Reading a nanobody interface through its substitutions

A lysine in a loop of the target, a putative nucleic acid binding protein from Rhodospirillales, is met by the starting nanobody's CDR1, CDR3 and framework at once. Every structure and outcome here comes from computer prediction, and none from a laboratory measurement.

Target sequence: MRLVIDCNIFISAALTPAGTCRLALAEAVKNHEILLSEEILEEYREVANRKKFVAIRDRIHVLIEEVALRATFASAVSSGEIPGISDEDDAVYVIVAVNEGADAIVTGNTRHFTAPSYGSALVVSAREFLDMVGG

Starting nanobody: QVQLQESGGGLVQAGGSLRLSCAASGRTDSIAQMAWFRQTPGKEREFVAAIVFSLGIILYADSVKGRLTISRGNAKNTVSLQMNVLKPDDTAVYYCAAISIDDGLLEEYWGQGTQVTVSS

Numbering runs sequentially along each chain, with no antibody scheme. That lysine is the target's K52, and the site extends over nearby hydrophobic residues, including L15 and V54, to the arginines R111 and R127. Each round alters the nanobody and is compared with the parent sequence, the best design up to that point.

Round 1 makes E108M in CDR3, which is computed to be strongly unfavorable. The parent's glutamate lies against the target's K52 and forms a salt bridge with it. Methionine offers similar reach without the charge, and the variant has no reliable predicted pose, suggesting that the charge pairing matters.

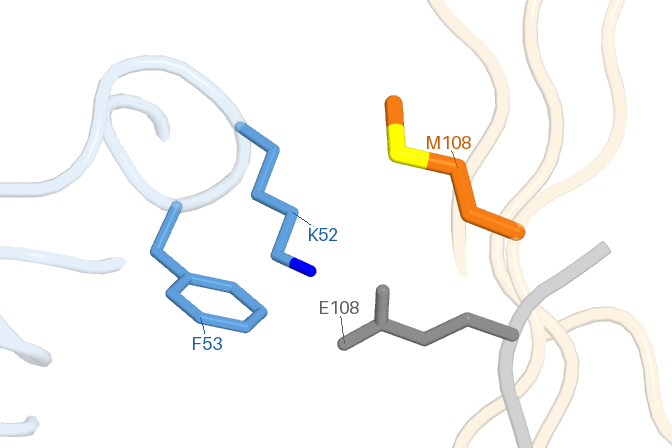
E108M near the target's K52 and F53, with the old side chain gray, the new one orange and target residues blue. Each close-up shows one of several predicted models, with close polar atoms joined by dashes; a bond that most other predictions lack is treated as absent in the text.

In round 2, A32L in CDR1 is also computed to be strongly unfavorable. Alanine only grazes the target's L15 and T16, and with leucine the binder cannot be placed with confidence. A light contact need not mean there is room for a branched side chain.

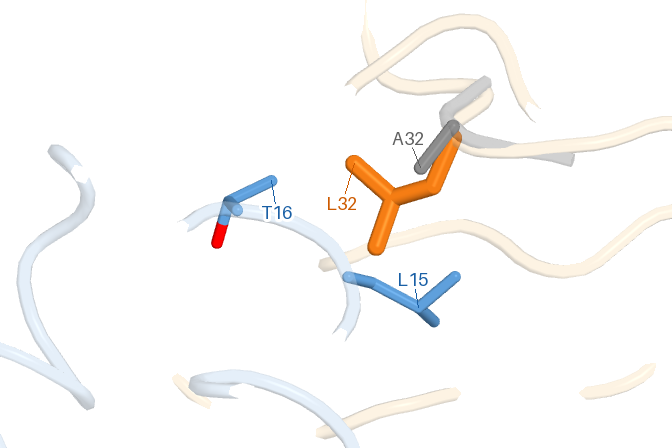
A32L, laid onto the parent's pose, beside the target's L15 and T16.

Round 3 combines G104L and E107W in CDR3, and the computed result is highly unfavorable. The glycine sits close to the target's S12, T20, C21 and G108, while the glutamate forms a salt bridge with its R111. The pose becomes uncertain, and this round cannot separate added bulk from lost charge.

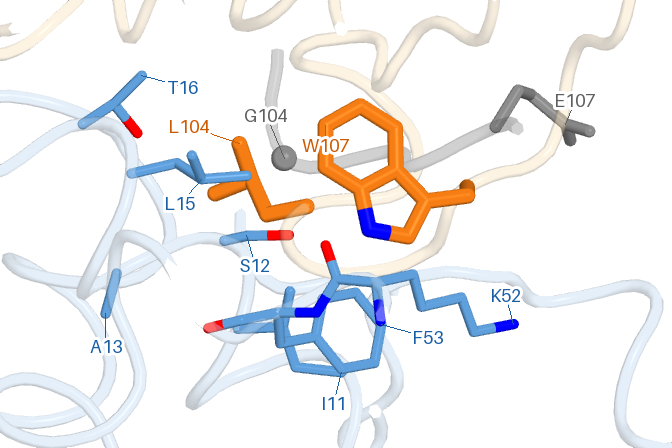
G104L and E107W, laid onto the parent's pose, with target residues including I11, S12, L15 and K52.

D103E, the CDR3 substitution of round 4, is computed to be unfavorable. Aspartate hydrogen-bonds to the target's T20 and rests against R127 in a salt bridge. Glutamate keeps the charge but holds no lasting contact, so its extra methylene probably carries the carboxylate out of position.

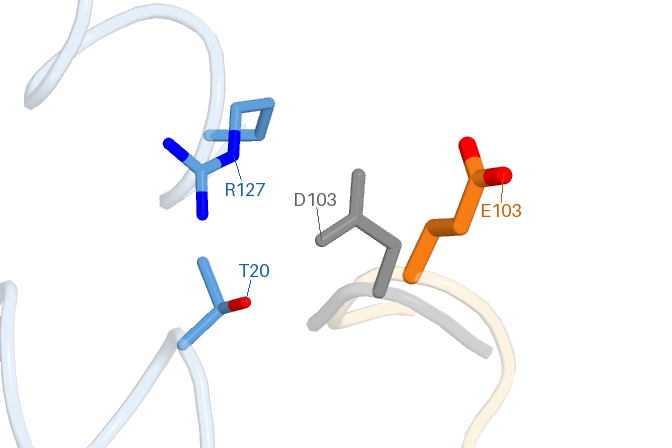
D103E with the target's T20 and R127.

Round 5 pairs G104F with L106W in CDR3, a combination computed to be very unfavorable. The binder's L106 touches the target's I11 and shares a backbone hydrogen bond with its G108. No dependable pose emerges with the two aromatic rings. Crowding is plausible, though neither substitution can be singled out.

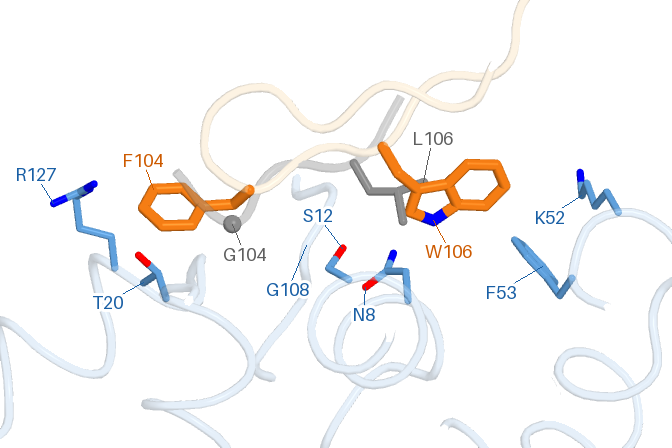
G104F and L106W among target residues including N8, S12, T20 and G108.

For round 6, S54R in CDR2, the computed effect is unfavorable. Serine hydrogen-bonds to the backbone of the target's L15, whereas arginine merely brushes that residue. The binder's V52 gains contact with L15, apparently too little to replace a short, well-placed hydroxyl.

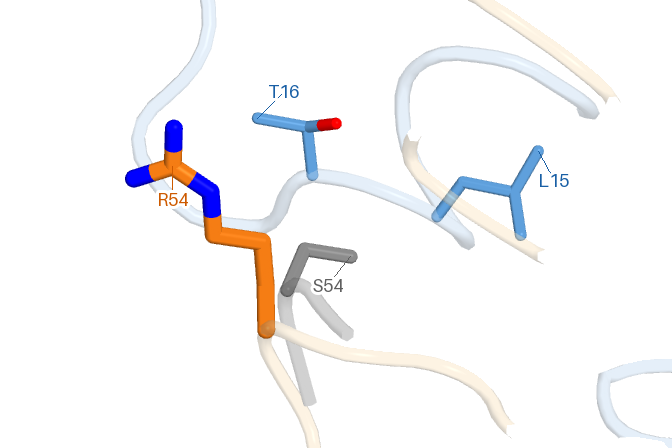
S54R next to the target's L15 and T16.

Round 7 tries V52I in CDR2, and it is computed to be unfavorable. Valine lightly touches the target's L15, A55 and I56. Isoleucine would seem to suit these hydrophobic neighbors, yet its pose is uncertain, and the contacts do not explain why.

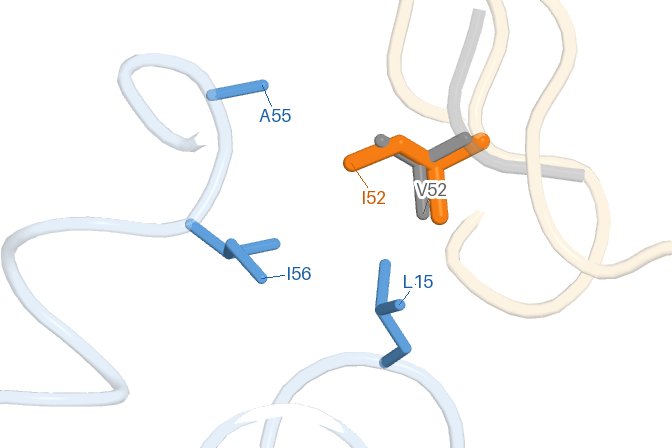
V52I with the target's L15, A55 and I56.

Q33K in CDR1, round 8, is computed to be sharply unfavorable. Glutamine hydrogen-bonds to the backbone of the target's K52, and the lysine variant has no trustworthy placement. Replacing a neutral amide with a positive charge beside a target lysine may be the difficulty.

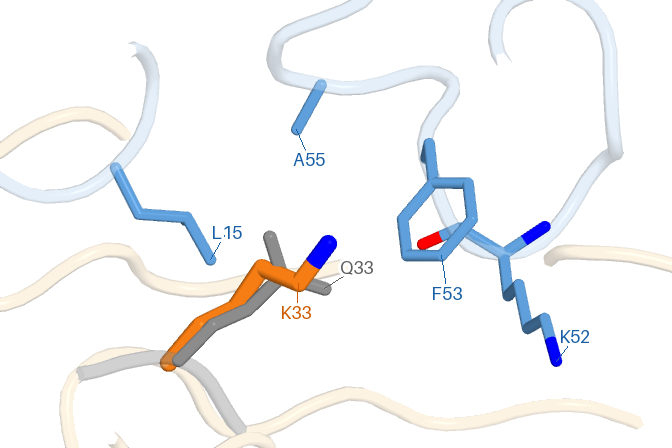
Q33K, laid onto the parent's pose, near the target's L15, K52, F53 and A55.

Round 9 returns to CDR3 with D103W, computed to be strongly unfavorable. Tryptophan cannot reproduce the aspartate's salt bridge with the target's R127, and its ring is far larger than the group that meets T20. The pose is unresolved. Together with D103E, this suggests that both length and charge count.

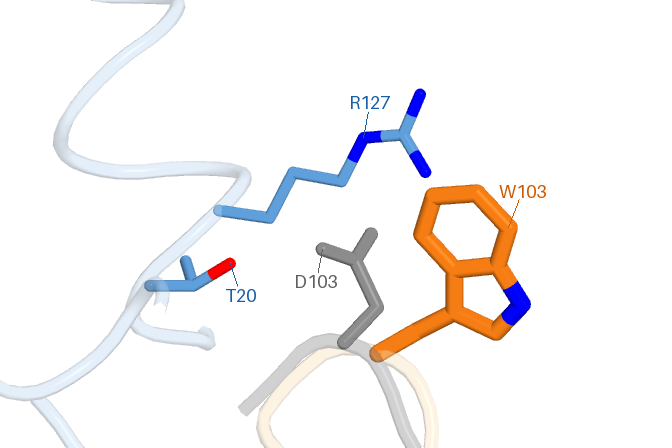
D103W with the target's T20 and R127.

In round 10, I101V in CDR3 is computed to be favorable and enters the parent sequence. Isoleucine contacts the target's S12 and L15; valine keeps both and adds T16. A shorter hydrophobic side chain may let the loop settle closer to the target.

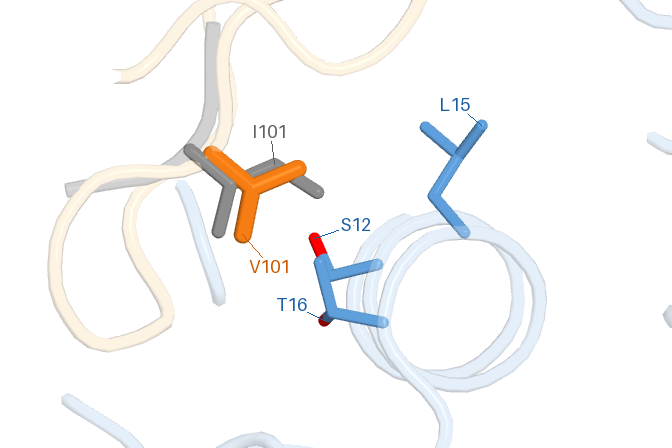
I101V against the target's S12, L15 and T16.

Round 11 introduces G104R in CDR3, with a strongly unfavorable computed outcome. Where glycine lay near the target's S12 and T20, arginine reaches its S125 and forms a salt bridge with its E128. The binder's L105 also gains a backbone hydrogen bond to the target's G108. These new partners suggest a displaced loop, as might be expected if the original arrangement leaves no space for a large side chain.

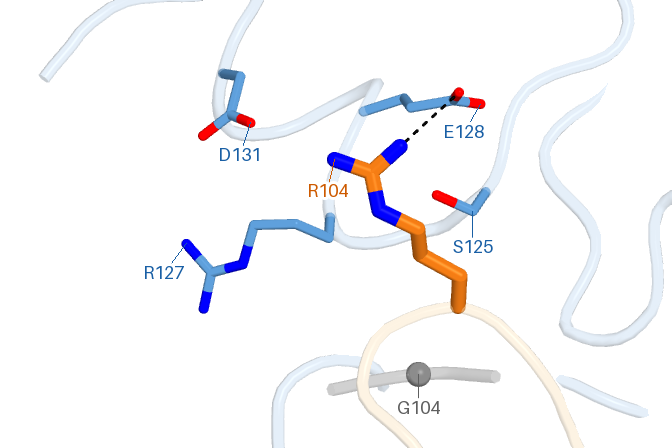
G104R, with the old binder laid onto the new pose, near the target's S125, R127, E128 and D131.

E107Y in CDR3, round 12, is computed to be highly unfavorable. Tyrosine removes the carboxylate that pairs with the target's R111, and the binder's position becomes doubtful. An aromatic ring can stack against arginine, but there is no sign that this compensates here.

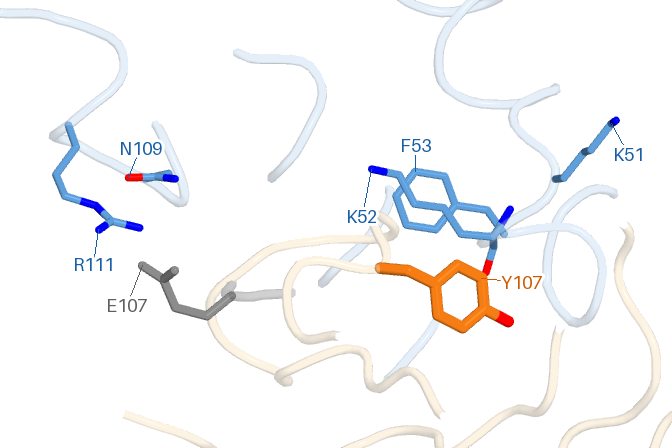
E107Y, laid onto the parent's pose, with target residues including K52, N109 and R111.

Round 13 tests E107W alone, and the computed effect is again strongly unfavorable. The acid facing the target's R111 is gone, and no convincing pose is found. This substitution could therefore have been enough to account for round 3, which leaves the effect of G104L unknown.

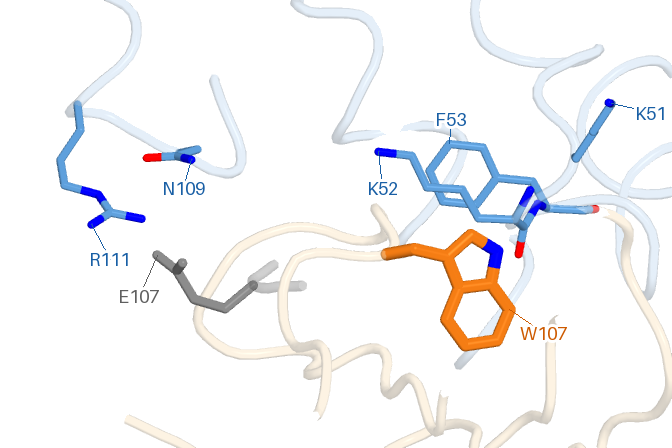
E107W, laid onto the parent's pose, with target residues including K52, N109 and R111.

Round 14 makes L105E and E107D in CDR3. The pair is computed to be favorable, and both are carried forward. Aspartate preserves the salt bridge with the target's R111. At position 105, leucine's contact with the target's G108 gives way to glutamate's light touches on T107 through T110 and S125. An added acid may suit this polar, arginine-flanked surface, but the gain cannot be assigned to either substitution.

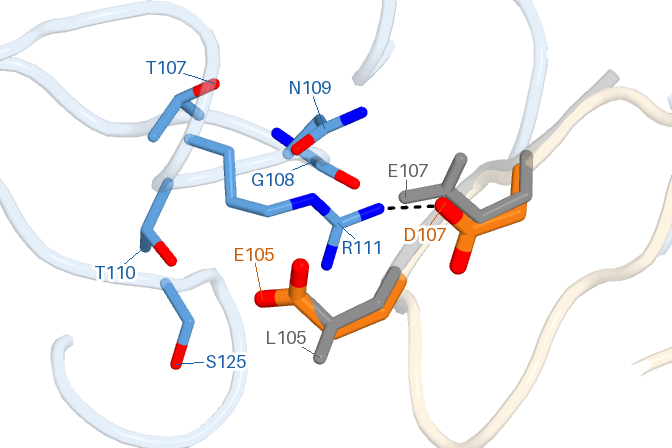
L105E and E107D beside the target's T107 through R111 and S125.

In round 15, S54T in CDR2 is computed to be favorable and joins the parent sequence. Threonine retains serine's hydrogen bond to the backbone of the target's L15. The unchanged contact does not explain the gain, although a branched side chain may hold the hydroxyl more steadily.

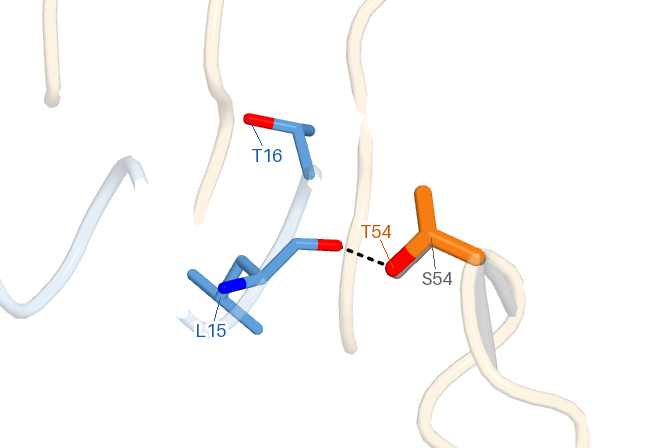
S54T next to the target's L15 and T16.

V101Q in CDR3, round 16, is computed to be very unfavorable. Glutamine still touches the target's S12 and L15 and adds hydrogen bonds to S12 and T16. Elsewhere, the binder's I99 loses L15 while gaining K52, and its F37 and D103 stop packing against K52 and R127, respectively. The longer, polar side chain seems to make its bonds at the expense of the surrounding fit.

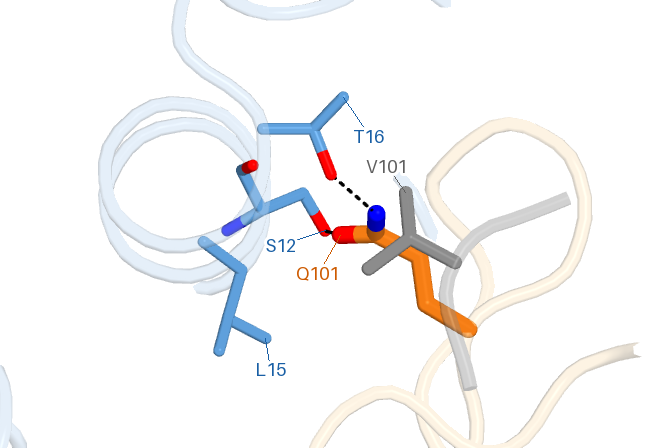
V101Q against the target's S12, L15 and T16.

Round 17 brings L55F to CDR2, an unfavorable change by computation. Phenylalanine keeps leucine's contacts with the target's P17 and R59 and adds A14 and L15, and the binder's T54 also presses against L15. However, framework residues E44 and R45 lose their salt bridge and backbone hydrogen bond to the target's K51, and the binder's L106 leaves N8. The ring may tilt the nanobody, trading distant contacts for local ones.

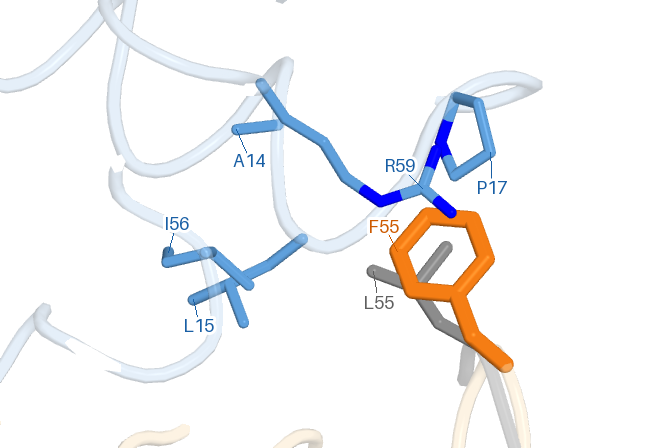
L55F with the target's A14, L15, P17, I56 and R59.

Round 18 combines L59P in CDR2 with D103S in CDR3 and is computed to be strongly unfavorable. Proline keeps the target's A55 but loses V54, while serine only skims T20 and R127. Hydrogen bonds from the binder's Q33, R45 and G104 to the target's K52, K51 and S12 also disappear, although T54 gains contact with T16. Losing the acid fits the earlier results at 103, but proline may share responsibility.

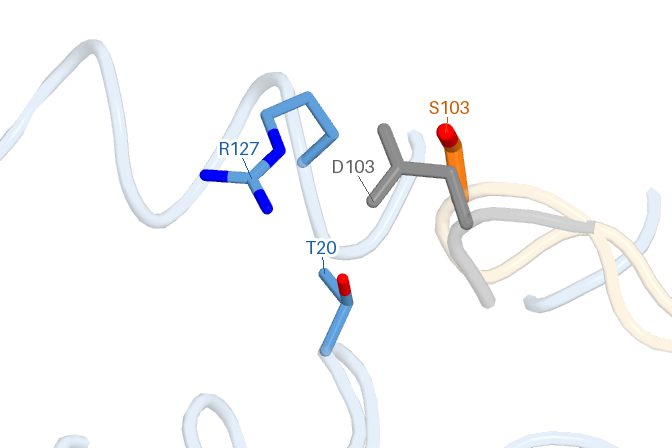
D103S with the target's T20 and R127.

The best design overall is the parent sequence from round 15, carrying S54T, I101V, L105E and E107D. It is computed to be much more favorable than the start, with a confidently predicted interface in which the binder's E105 rests against the target's N109 and hydrogen-bonds to the backbone of T110.

Final nanobody: QVQLQESGGGLVQAGGSLRLSCAASGRTDSIAQMAWFRQTPGKEREFVAAIVFTLGIILYADSVKGRLTISRGNAKNTVSLQMNVLKPDDTAVYYCAAISVDDGELDEYWGQGTQVTVSS

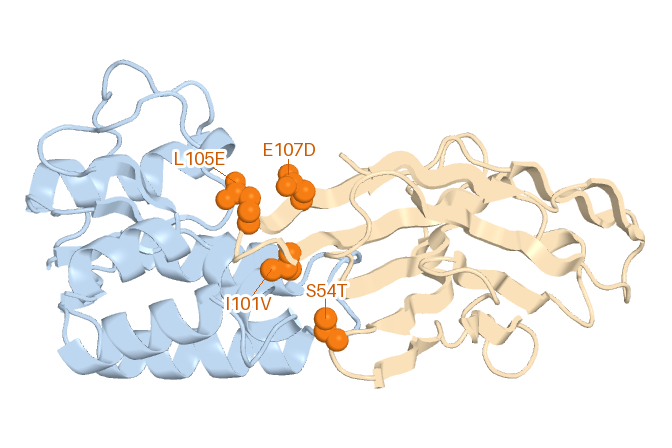
The final complex, with the target pale blue, the binder pale orange and side chains that differ from the start as orange spheres.

For this target, the predictions favor acids facing its basic residues: the binder's E108 at K52, D107 at R111, and specifically aspartate at 103 for T20 and R127. E105 fits alongside them, though it was never tested alone. Around the target's L15, they favor compact side chains, with A32, V52 and V101 supplying hydrophobic contact and T54 bonding to the backbone. The binder's Q33 holds the backbone of K52, while F37, F47, L55, L59, I99 and L106 provide much of the remaining packing.

The predictions argue against removing those acids, placing a large side chain at the binder's G104, or putting positive charges at 33 or 54. They also discourage enlarging residues just to add contacts, since a new ring or hydrogen bond can come with losses across the rest of the interface.